# Designing a minibinder against a superoxide dismutase

A phenylalanine on a helix of the target, an alphaproteobacterial superoxide dismutase, sat at the heart of this site. Alanines and a methionine extended the nonpolar patch around it, with charged residues along the rim. All structures and outcomes were computed, not measured, with each mutation's effect judged from how a predictive model rated the interface.

Target sequence: MKVVAIAHRSDKHQAEDFAPHLEAESAYAMKLFADEKVRELYSRSDGNGAVLVLEADSVEDAEEMLNGLPLVKLGLLSIEVYGVKPYRGFVANVS

Starting binder, 85 residues: GKMKVRFKTYMGLLLIFIDVGDKFYYVAIPKEEFEKSNKKEVFAQAKYVEDGGPAKVPMTEEQAEKIFELAKERIDRDELSEYIL

Modelled complex:
């Protein structure tokens, strides 16, 4: 199934708290991207986190994959997750 | 031995994923920078997945040349492509 996730940067931390972990964070995300678990990955234009589109067996499996992110483990990012399905208007019948 | 290489273009980046045994390496380079780079410069940017740190990919000169040529052919392809070398 397809899952959309929004990562939120902690406002309780400074850039120096993030910097030591950014390489490991990018590497973890890159592995998920290479394995096609993450289909789309964006930095938010406001600088306050990321947006991800995932393929997962369930919302719980998507959460588990994303909870493995170094910045999430450290509490520097929080993740909200939404399972999605095809837009209902695309499946409207024509009679 | 065996080497698996995957190529993907994403939002103006060329991504090269390289599996050697149980180890995973990657290059992520802007397409414009790749077009200005030689083989040595491209692979100097390689990283190791376990820590995102700099890495030297264990490959032969023949493998490196093949990967570089495939990268040139695949630079505009959005879908993941895979090769065994």
């Amino acid at each position: 199934m397809k899952v959309v996730a929004i990562a939120h940067r902690s406002d309780k931390h400074q850039a120096e708290d993030f910097a030591p972990h950014l390489e490991a964070e990018s590497a973890y995300a890159m592995k998920l991207f290479a394995d096609e678990k993450v289909r789309e990955l964006y930095s938010r234009s406001d600088g306050n986190g990321a947006v991800l589109v995932l393929e997962a067996d369930s919302v719980e499996d998507a959460e588990e994959m994303l909870n493995g992110l170094p910045l999430v483990k450290l509490g520097l990012l929080s993740i909200e997750v939404y399972g999605v399905k095809p837009y209902r208007g695309f499946v409207a019948n024509v009679s | 031995g065996k080497m698996k290489v995957r190529f993907k273009t994403y939002m103006g980046l060329l991504l090269i994923f390289i599996d050697v045994g149980d180890k995973f390496y990657y290059v992520a380079i802007p397409k414009e920078e790749f077009e200005k780079s030689n083989k040595k410069e491209v692979f100097a940017q390689a990283k190791y997945v376990e820590d995102g740190g700099p890495a030297k990919v264990p490959m032969t000169e023949e493998q490196a040349e093949k990967i570089f040529e495939l990268a040139k052919e695949r630079i505009d392809r959005d879908e993941l492509s895979e090769y065994i070398l």

The starting binder laid a sheet across this helix. Its K8, Y10, L15, F17, F24 and Y26 together covered target A27, M30, K31, F33 and A34. Binder R6 rested on target A34, hydrogen-bonded to its backbone and formed a salt bridge with target D35. Binder Y10 and D51 made hydrogen bonds to the backbones of target L41 and A24, respectively.

Each design was built on, and compared with, the best so far, called the baseline. All mutations were in the binder.

## 1. R6H, Y26K, Y48M, L80Y

Predicted affinity fell with R6H, Y26K, Y48M and L80Y. On the first strand, histidine lost the arginine's links to target A34 and D35. On the third, K26 kept target M30 but left A27. In the loops, M48 made no lasting contact, and Y80 lay against target E36 as leucine had. The binder shifted, gaining some contacts but losing D51's hydrogen bond, and the starting design remained the baseline.

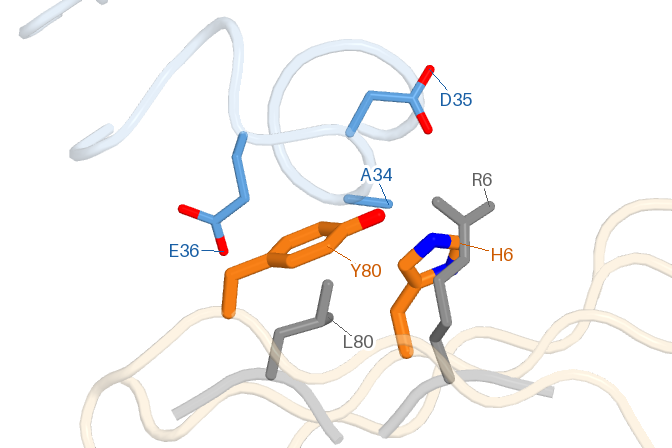
R6H and L80Y near target A34, D35 and E36, with old side chains in gray, new ones in orange and target residues in blue. Each close-up shows one of several predicted models, with close polar atoms joined by dashes; the text goes by what most predictions agree on, which may be fewer bonds.

## 2. R6H, A28V

R6H with A28V gave a poorer predicted binder, which was dropped. Histidine, shorter than arginine and mostly neutral, again failed to hold target A34 and D35. On the third strand, A28 had grazed target M30, whereas valine made no stable contact. Packing on target A27 and K31 also thinned, and a new salt bridge from binder K8 to target E36 apparently did not compensate.

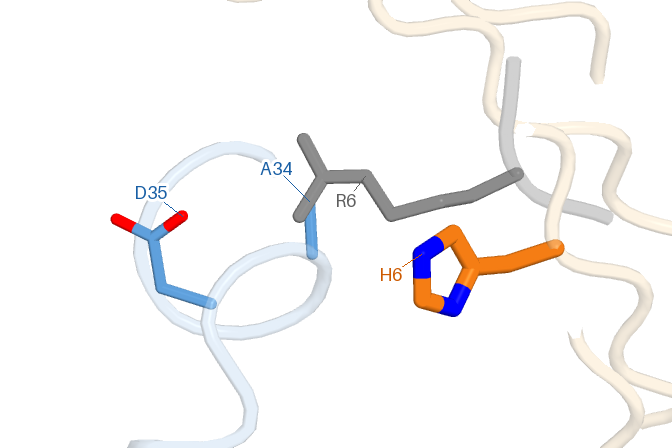
R6H beside target A34 and D35.

## 3. V49Q, G52F

The loop mutations V49Q and G52F were expected to enhance affinity, and the design became the baseline. Glutamine kept valine's contact with target A27 but not K31. Where glycine had only brushed the helix, F52 lay against target E23 and A24. Binder D51 lost its hydrogen bond, but G53 gained one to target E23, while binder F17 and F24 reached target F33 and M30, respectively. The extra buried surface may explain the gain.

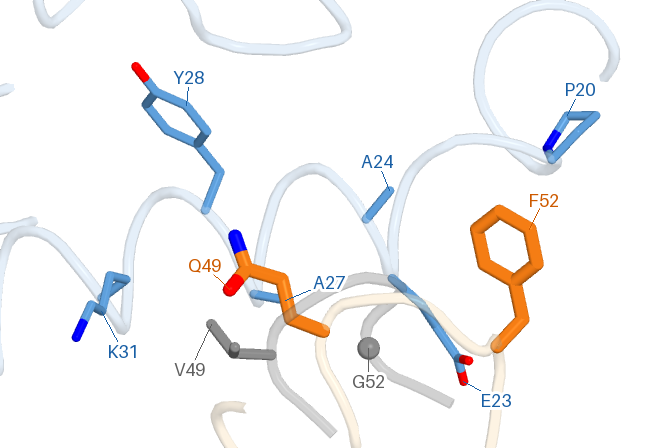
V49Q and G52F with target P20, E23, A24, A27, Y28 and K31.

## 4. R6E, Q49S

Predicted affinity dropped sharply with R6E and Q49S, so neither was kept. R6 had sat near the like charge of target K31, yet reversing its charge brought no new pairing. Glutamate lost the bonds to target A34 and D35 and probably repelled the latter. The small S49 only skimmed target A27.

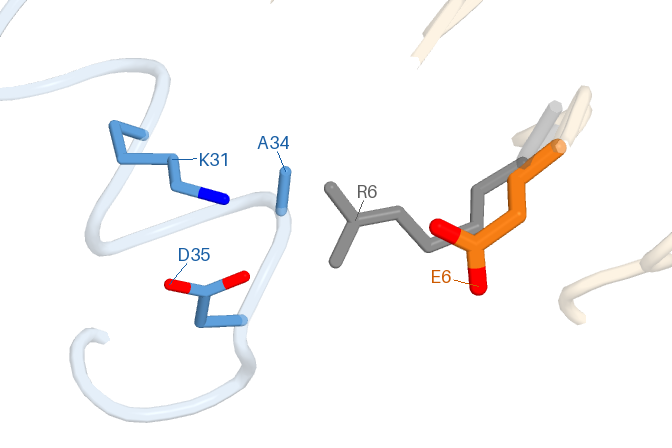
R6E near target K31, A34 and D35.

## 5. Y10Q, F17A, D19P, F52L

Y10Q, F17A, D19P and F52L were computed to be highly unfavorable and were discarded. The model could not place the binder reliably, so the new contacts were unknown. The mutations removed the rings that had covered target F33, A34, E40, E23 and A24, along with D19's salt bridge to target K31. Proline may also have disrupted the second strand.

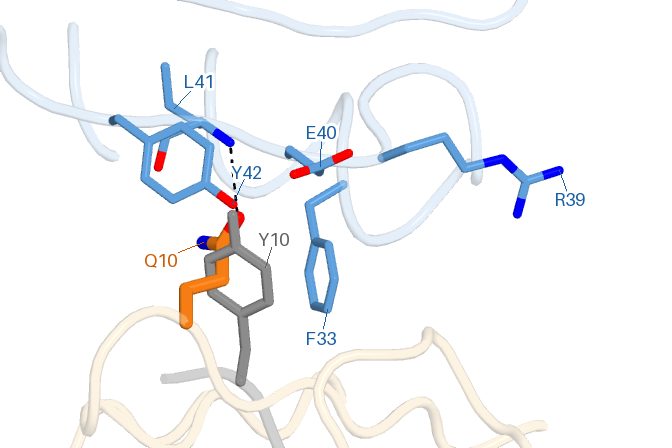
Y10Q with target F33, R39, E40, L41 and Y42.

## 6. K40E, Y48I

K40E and Y48I were predicted to be harmful together, and the baseline stood. Position 40, in the binder's second helix, stayed clear of the target, while I48 just reached target A27. Binder F17 lost target F33, and G53 lost its hydrogen bond, but the mutated residues' own contacts did not explain why.

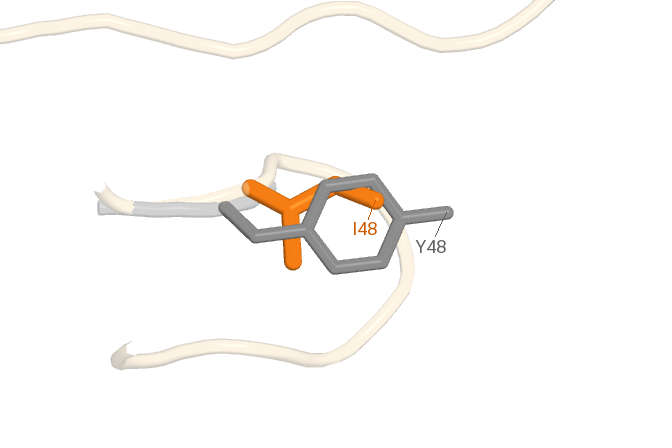
Y48I, with no target residue close enough to draw.

## 7. R6F, Y26E

R6F with Y26E made a much poorer predicted binder and was set aside. No dependable pose emerged. Phenylalanine could not reproduce arginine's polar bonds to target A34 and D35, and glutamate put a charge where a ring had covered target A27 and M30. Either could have been costly.

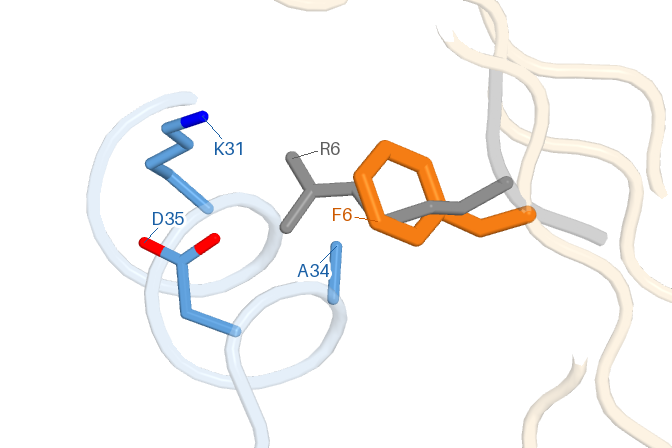
R6F near target K31, A34 and D35.

## 8. R6D, D19S

R6D and D19S were expected to reduce affinity greatly and were not retained. Neither new residue engaged the target. The salt bridges from binder R6 to target D35 and from binder D19 to target K31 both vanished, suggesting that charge pairing at this end of the helix mattered.

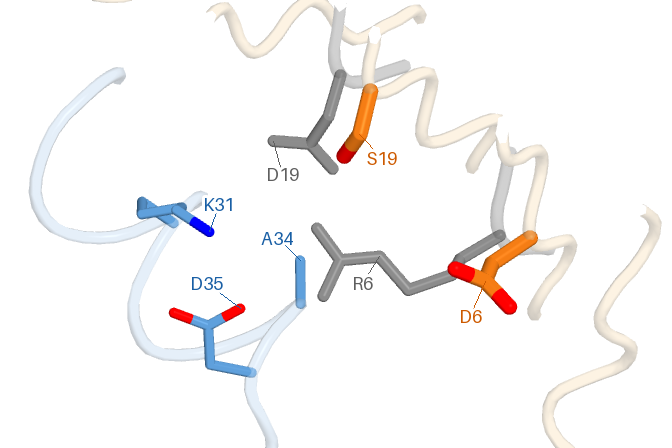
R6D and D19S with target K31, A34 and D35.

## 9. M3V, V27I, K47R, F52G

Predicted affinity rose with M3V, V27I, K47R and F52G, giving a new baseline. Strand positions 3 and 27 lay outside the interface, and R47 kept lysine's salt bridge to target E23. Returning to glycine at 52 gave up the ring's packing, and several contacts were lost, including Q49's with target A27 and G53's hydrogen bond. However, binder D51 regained its backbone bond to target A24. Glycine may have let the loop settle, though its effect was not isolated.

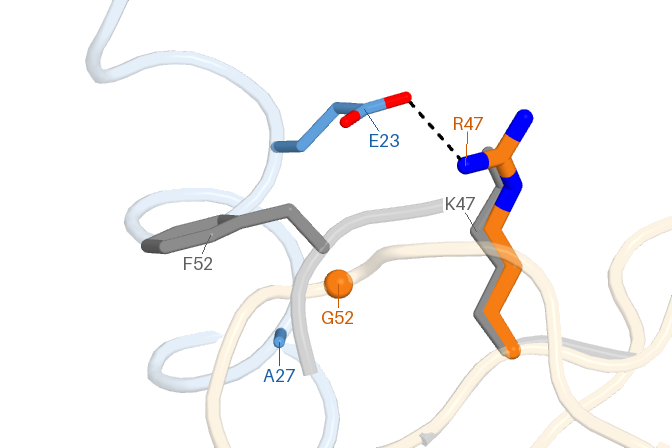
F52G and K47R near target E23 and A27, with the old binder laid onto the new pose.

## 10. Y48H, Q49P

Y48H and Q49P were computed to be unfavorable and went no further. Histidine lost tyrosine's faint touch on target A27. Q49 had by now been resting on target K31, whereas proline lay against target A24 and A27. Losing K31 or stiffening the loop may have outweighed that packing.

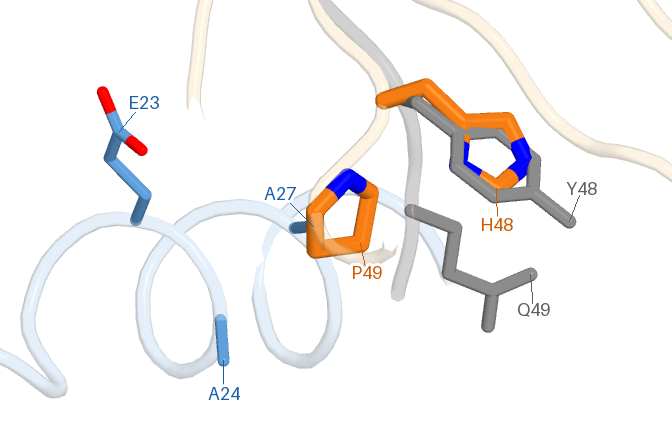
Q49P and Y48H near target E23, A24 and A27, with the old binder laid onto the new pose.

## 11. Y48I, G53K

Y48I with G53K gave a better predicted binder, and both were carried forward. K53 formed a salt bridge with target E23, which glycine had hardly reached, joining binder R47 on that carboxylate. Binder Q49 recovered target A27, although F24 lost target M30. Since I48 was as peripheral as the tyrosine, the lysine seemed the likelier contributor.

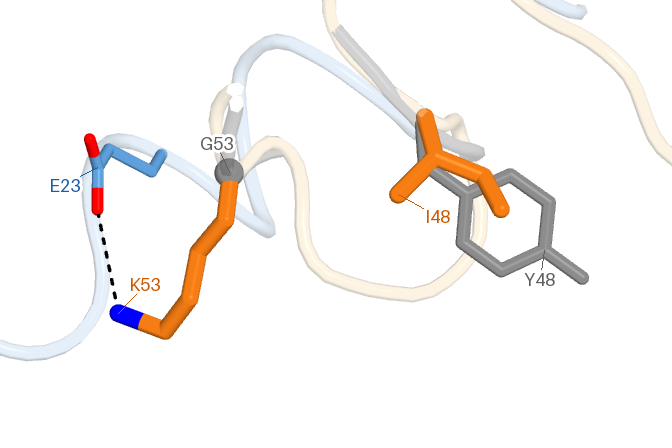
G53K and Y48I near target E23.

## 12. L15M, Y26W

Predicted affinity declined with L15M and Y26W, leaving the baseline unchanged. On the second strand, methionine covered target M30 and F33 as leucine had. Tryptophan kept target A27 and M30 and added S26. Binder F24 regained target M30, while Q49 lost target A27. The contacts gave no clear reason for the decline.

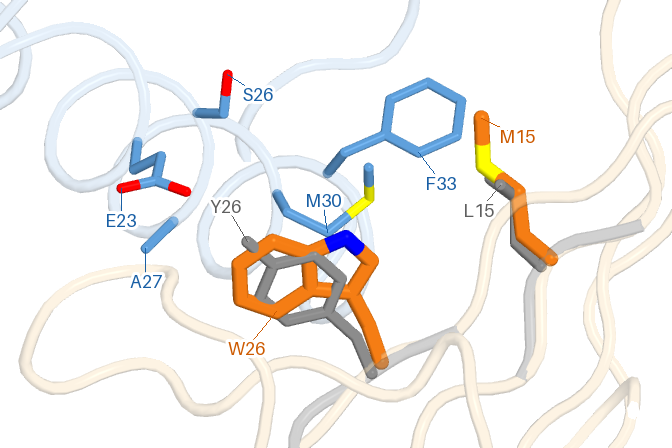
Y26W and L15M with target E23, S26, A27, M30 and F33.

## 13. F17L, R47I

F17L and R47I were expected to reduce affinity and were rejected. The smaller L17 held target A34 but no longer reached M30, which binder F24 picked up. Isoleucine could not replace arginine's salt bridge to target E23, and D51's backbone bond disappeared. Both the central packing and the loop's hold may have suffered.

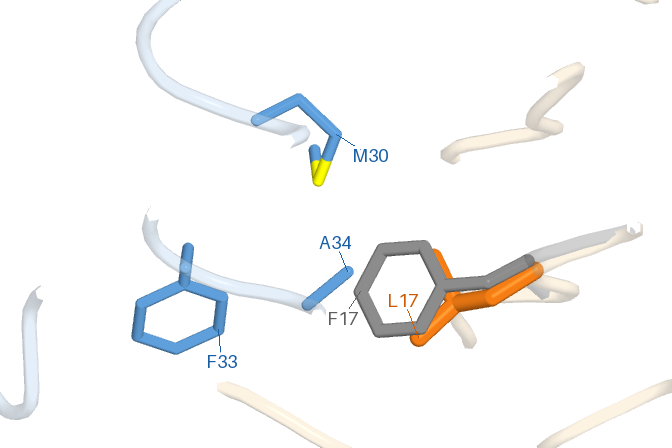
F17L with target M30, F33 and A34.

## 14. R6Y, L80M

R6Y with L80M was predicted to be harmful, so the baseline was kept. Tyrosine made none of arginine's contacts with target A34 and D35. M80 lay on target A34 instead of E36, but a nonpolar side chain could not restore the missing polar bonds. Binder Q49 also left target A27.

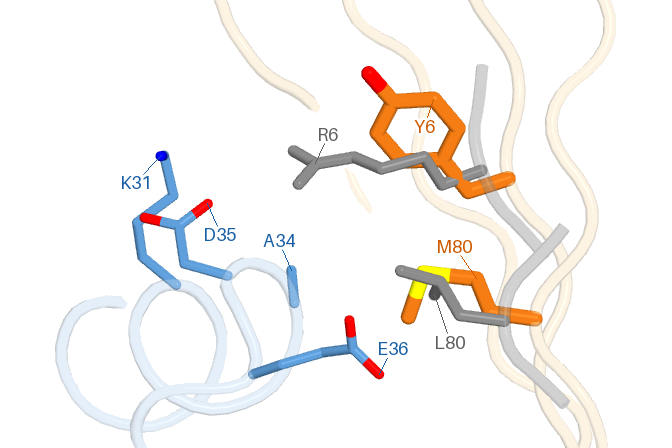
R6Y and L80M near target K31, A34, D35 and E36.

## 15. L13V, I75V

L13V and I75V were computed to be favorable and entered the baseline. Neither position, in the second strand and third helix respectively, touched the target before or after. Binder F24 regained target M30, but it had also done so in designs 12 and 13, so the contacts did not account for the gain. Repacking within the binder was one possibility.

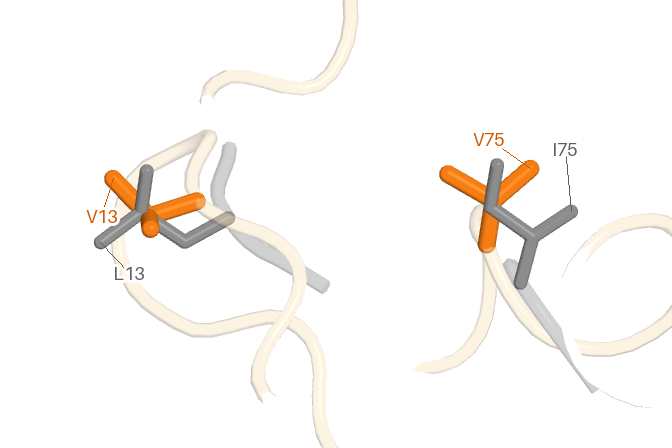
L13V and I75V, with no target residue close enough to draw.

## 16. K8L, M11I, D19I, Y26F

Predicted affinity fell steeply with K8L, M11I, D19I and Y26F, and none was adopted. L8, I11 and F26 kept their predecessors' packing on target F33, Y42, and A27 and M30, respectively. I19 lost aspartate's marginal contact with target K31. Elsewhere, binder R6 stopped packing on target A34, and F24 left target M30. Every mutation but M11I removed a polar group, and the greasier face may have seated less well.

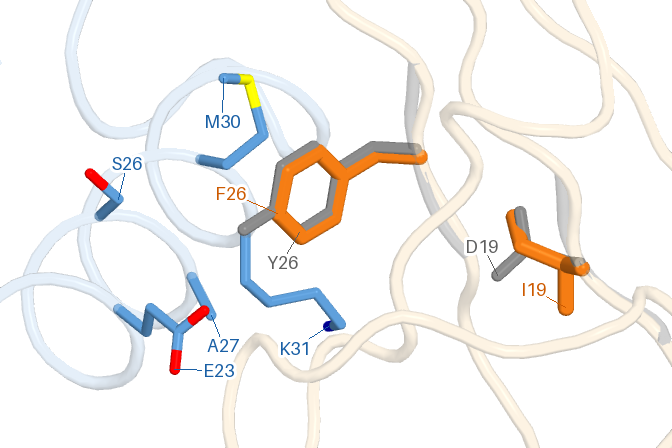
Y26F and D19I with target E23, S26, A27, M30 and K31.

## 17. P54K, A71G

P54K and A71G were predicted to be harmless, with no clear benefit, and the baseline stayed. In the loop, proline had only grazed target E23, and lysine formed no salt bridge with it. Position 71, in the third helix, remained outside the interface. Positive charge on this loop seemed to need the right placement to help.

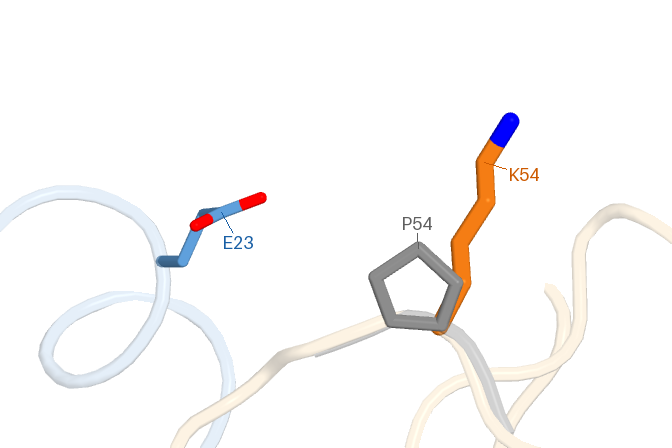
P54K near target E23.

## 18. F17Y, Y26L

F17Y with Y26L yielded a far poorer predicted binder and was abandoned. Y17 still covered target M30 and A34, and L26 still covered target A27 and M30. However, binder F24 lost target M30, and D51 lost its backbone bond. A hydroxyl on the nonpolar patch, or the missing ring at 26, may have disturbed the fit.

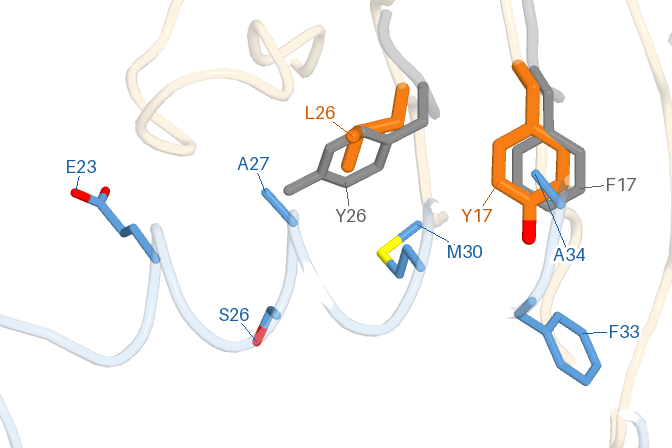
F17Y and Y26L with target E23, S26, A27, M30, F33 and A34.

## 19. Y10L, Y26W, R47K, L80V

Y10L, Y26W, R47K and L80V were expected to reduce affinity severely and were not kept. The binder's position was too uncertain to assign contacts. Y26W had kept a pose in design 12, and K47 had earlier paired with target E23. Suspicion therefore fell on Y10L, which removed the ring on target F33 and E40 and the hydroxyl available to L41's backbone. Shortening L80, beside target E36, may also have contributed.

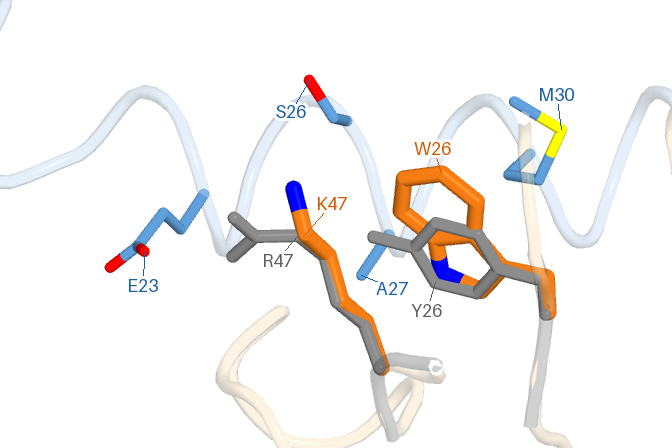
Y26W and R47K with target E23, S26, A27 and M30.

## The final design

Design 15 was the best overall, a far better predicted binder than the start, with a confidently modelled interface. It carried M3V, L13V, V27I, K47R, Y48I, V49Q, G53K and I75V.

Final sequence: GKVKVRFKTYMGVLLIFIDVGDKFYYIAIPKEEFEKSNKKEVFAQARIQEDGKPAKVPMTEEQAEKIFELAKERVDRDELSEYIL

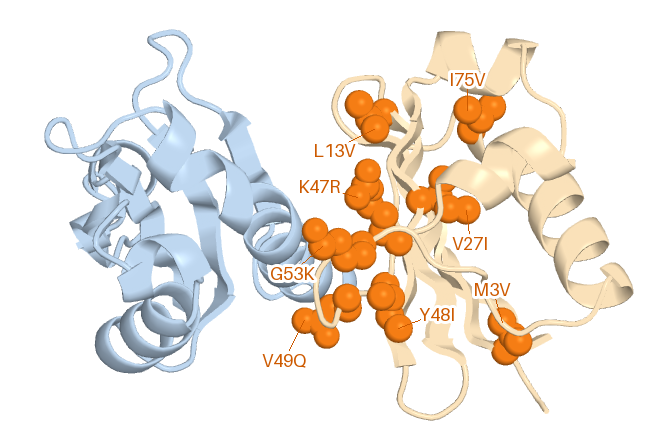
The final complex, with the target in pale blue, the binder in pale orange and side chains that differ from the start as orange spheres.

## What the target wants

Mutations always came in groups, so these preferences were inferred rather than isolated.

The predictions favored aromatic cover over target A27, M30, F33 and A34, supplied by binder Y10, F17, F24 and Y26, with K8 and L15 also against F33. Y10 additionally bonded to the backbone of target L41, and both designs that replaced it lacked a reliable pose. At the edges, binder M11 and L80 rested on target Y42 and E36.

They also favored positive charge at both ends of the target helix. Arginine at binder position 6 served target A34 and D35 at once, while R47 and K53 paired with target E23. In that same loop, the best design had Q49 across target A27 and K31, glycine at 52, and D51's backbone bonded to target A24.

The predictions argued against acidic or ring-bearing residues at binder position 6, against stripping polar groups from the sheet, and against replacing Y10, F17 or Y26. Even similar side chains that kept the same contacts at 17 and 26 appeared only in poorer predicted binders.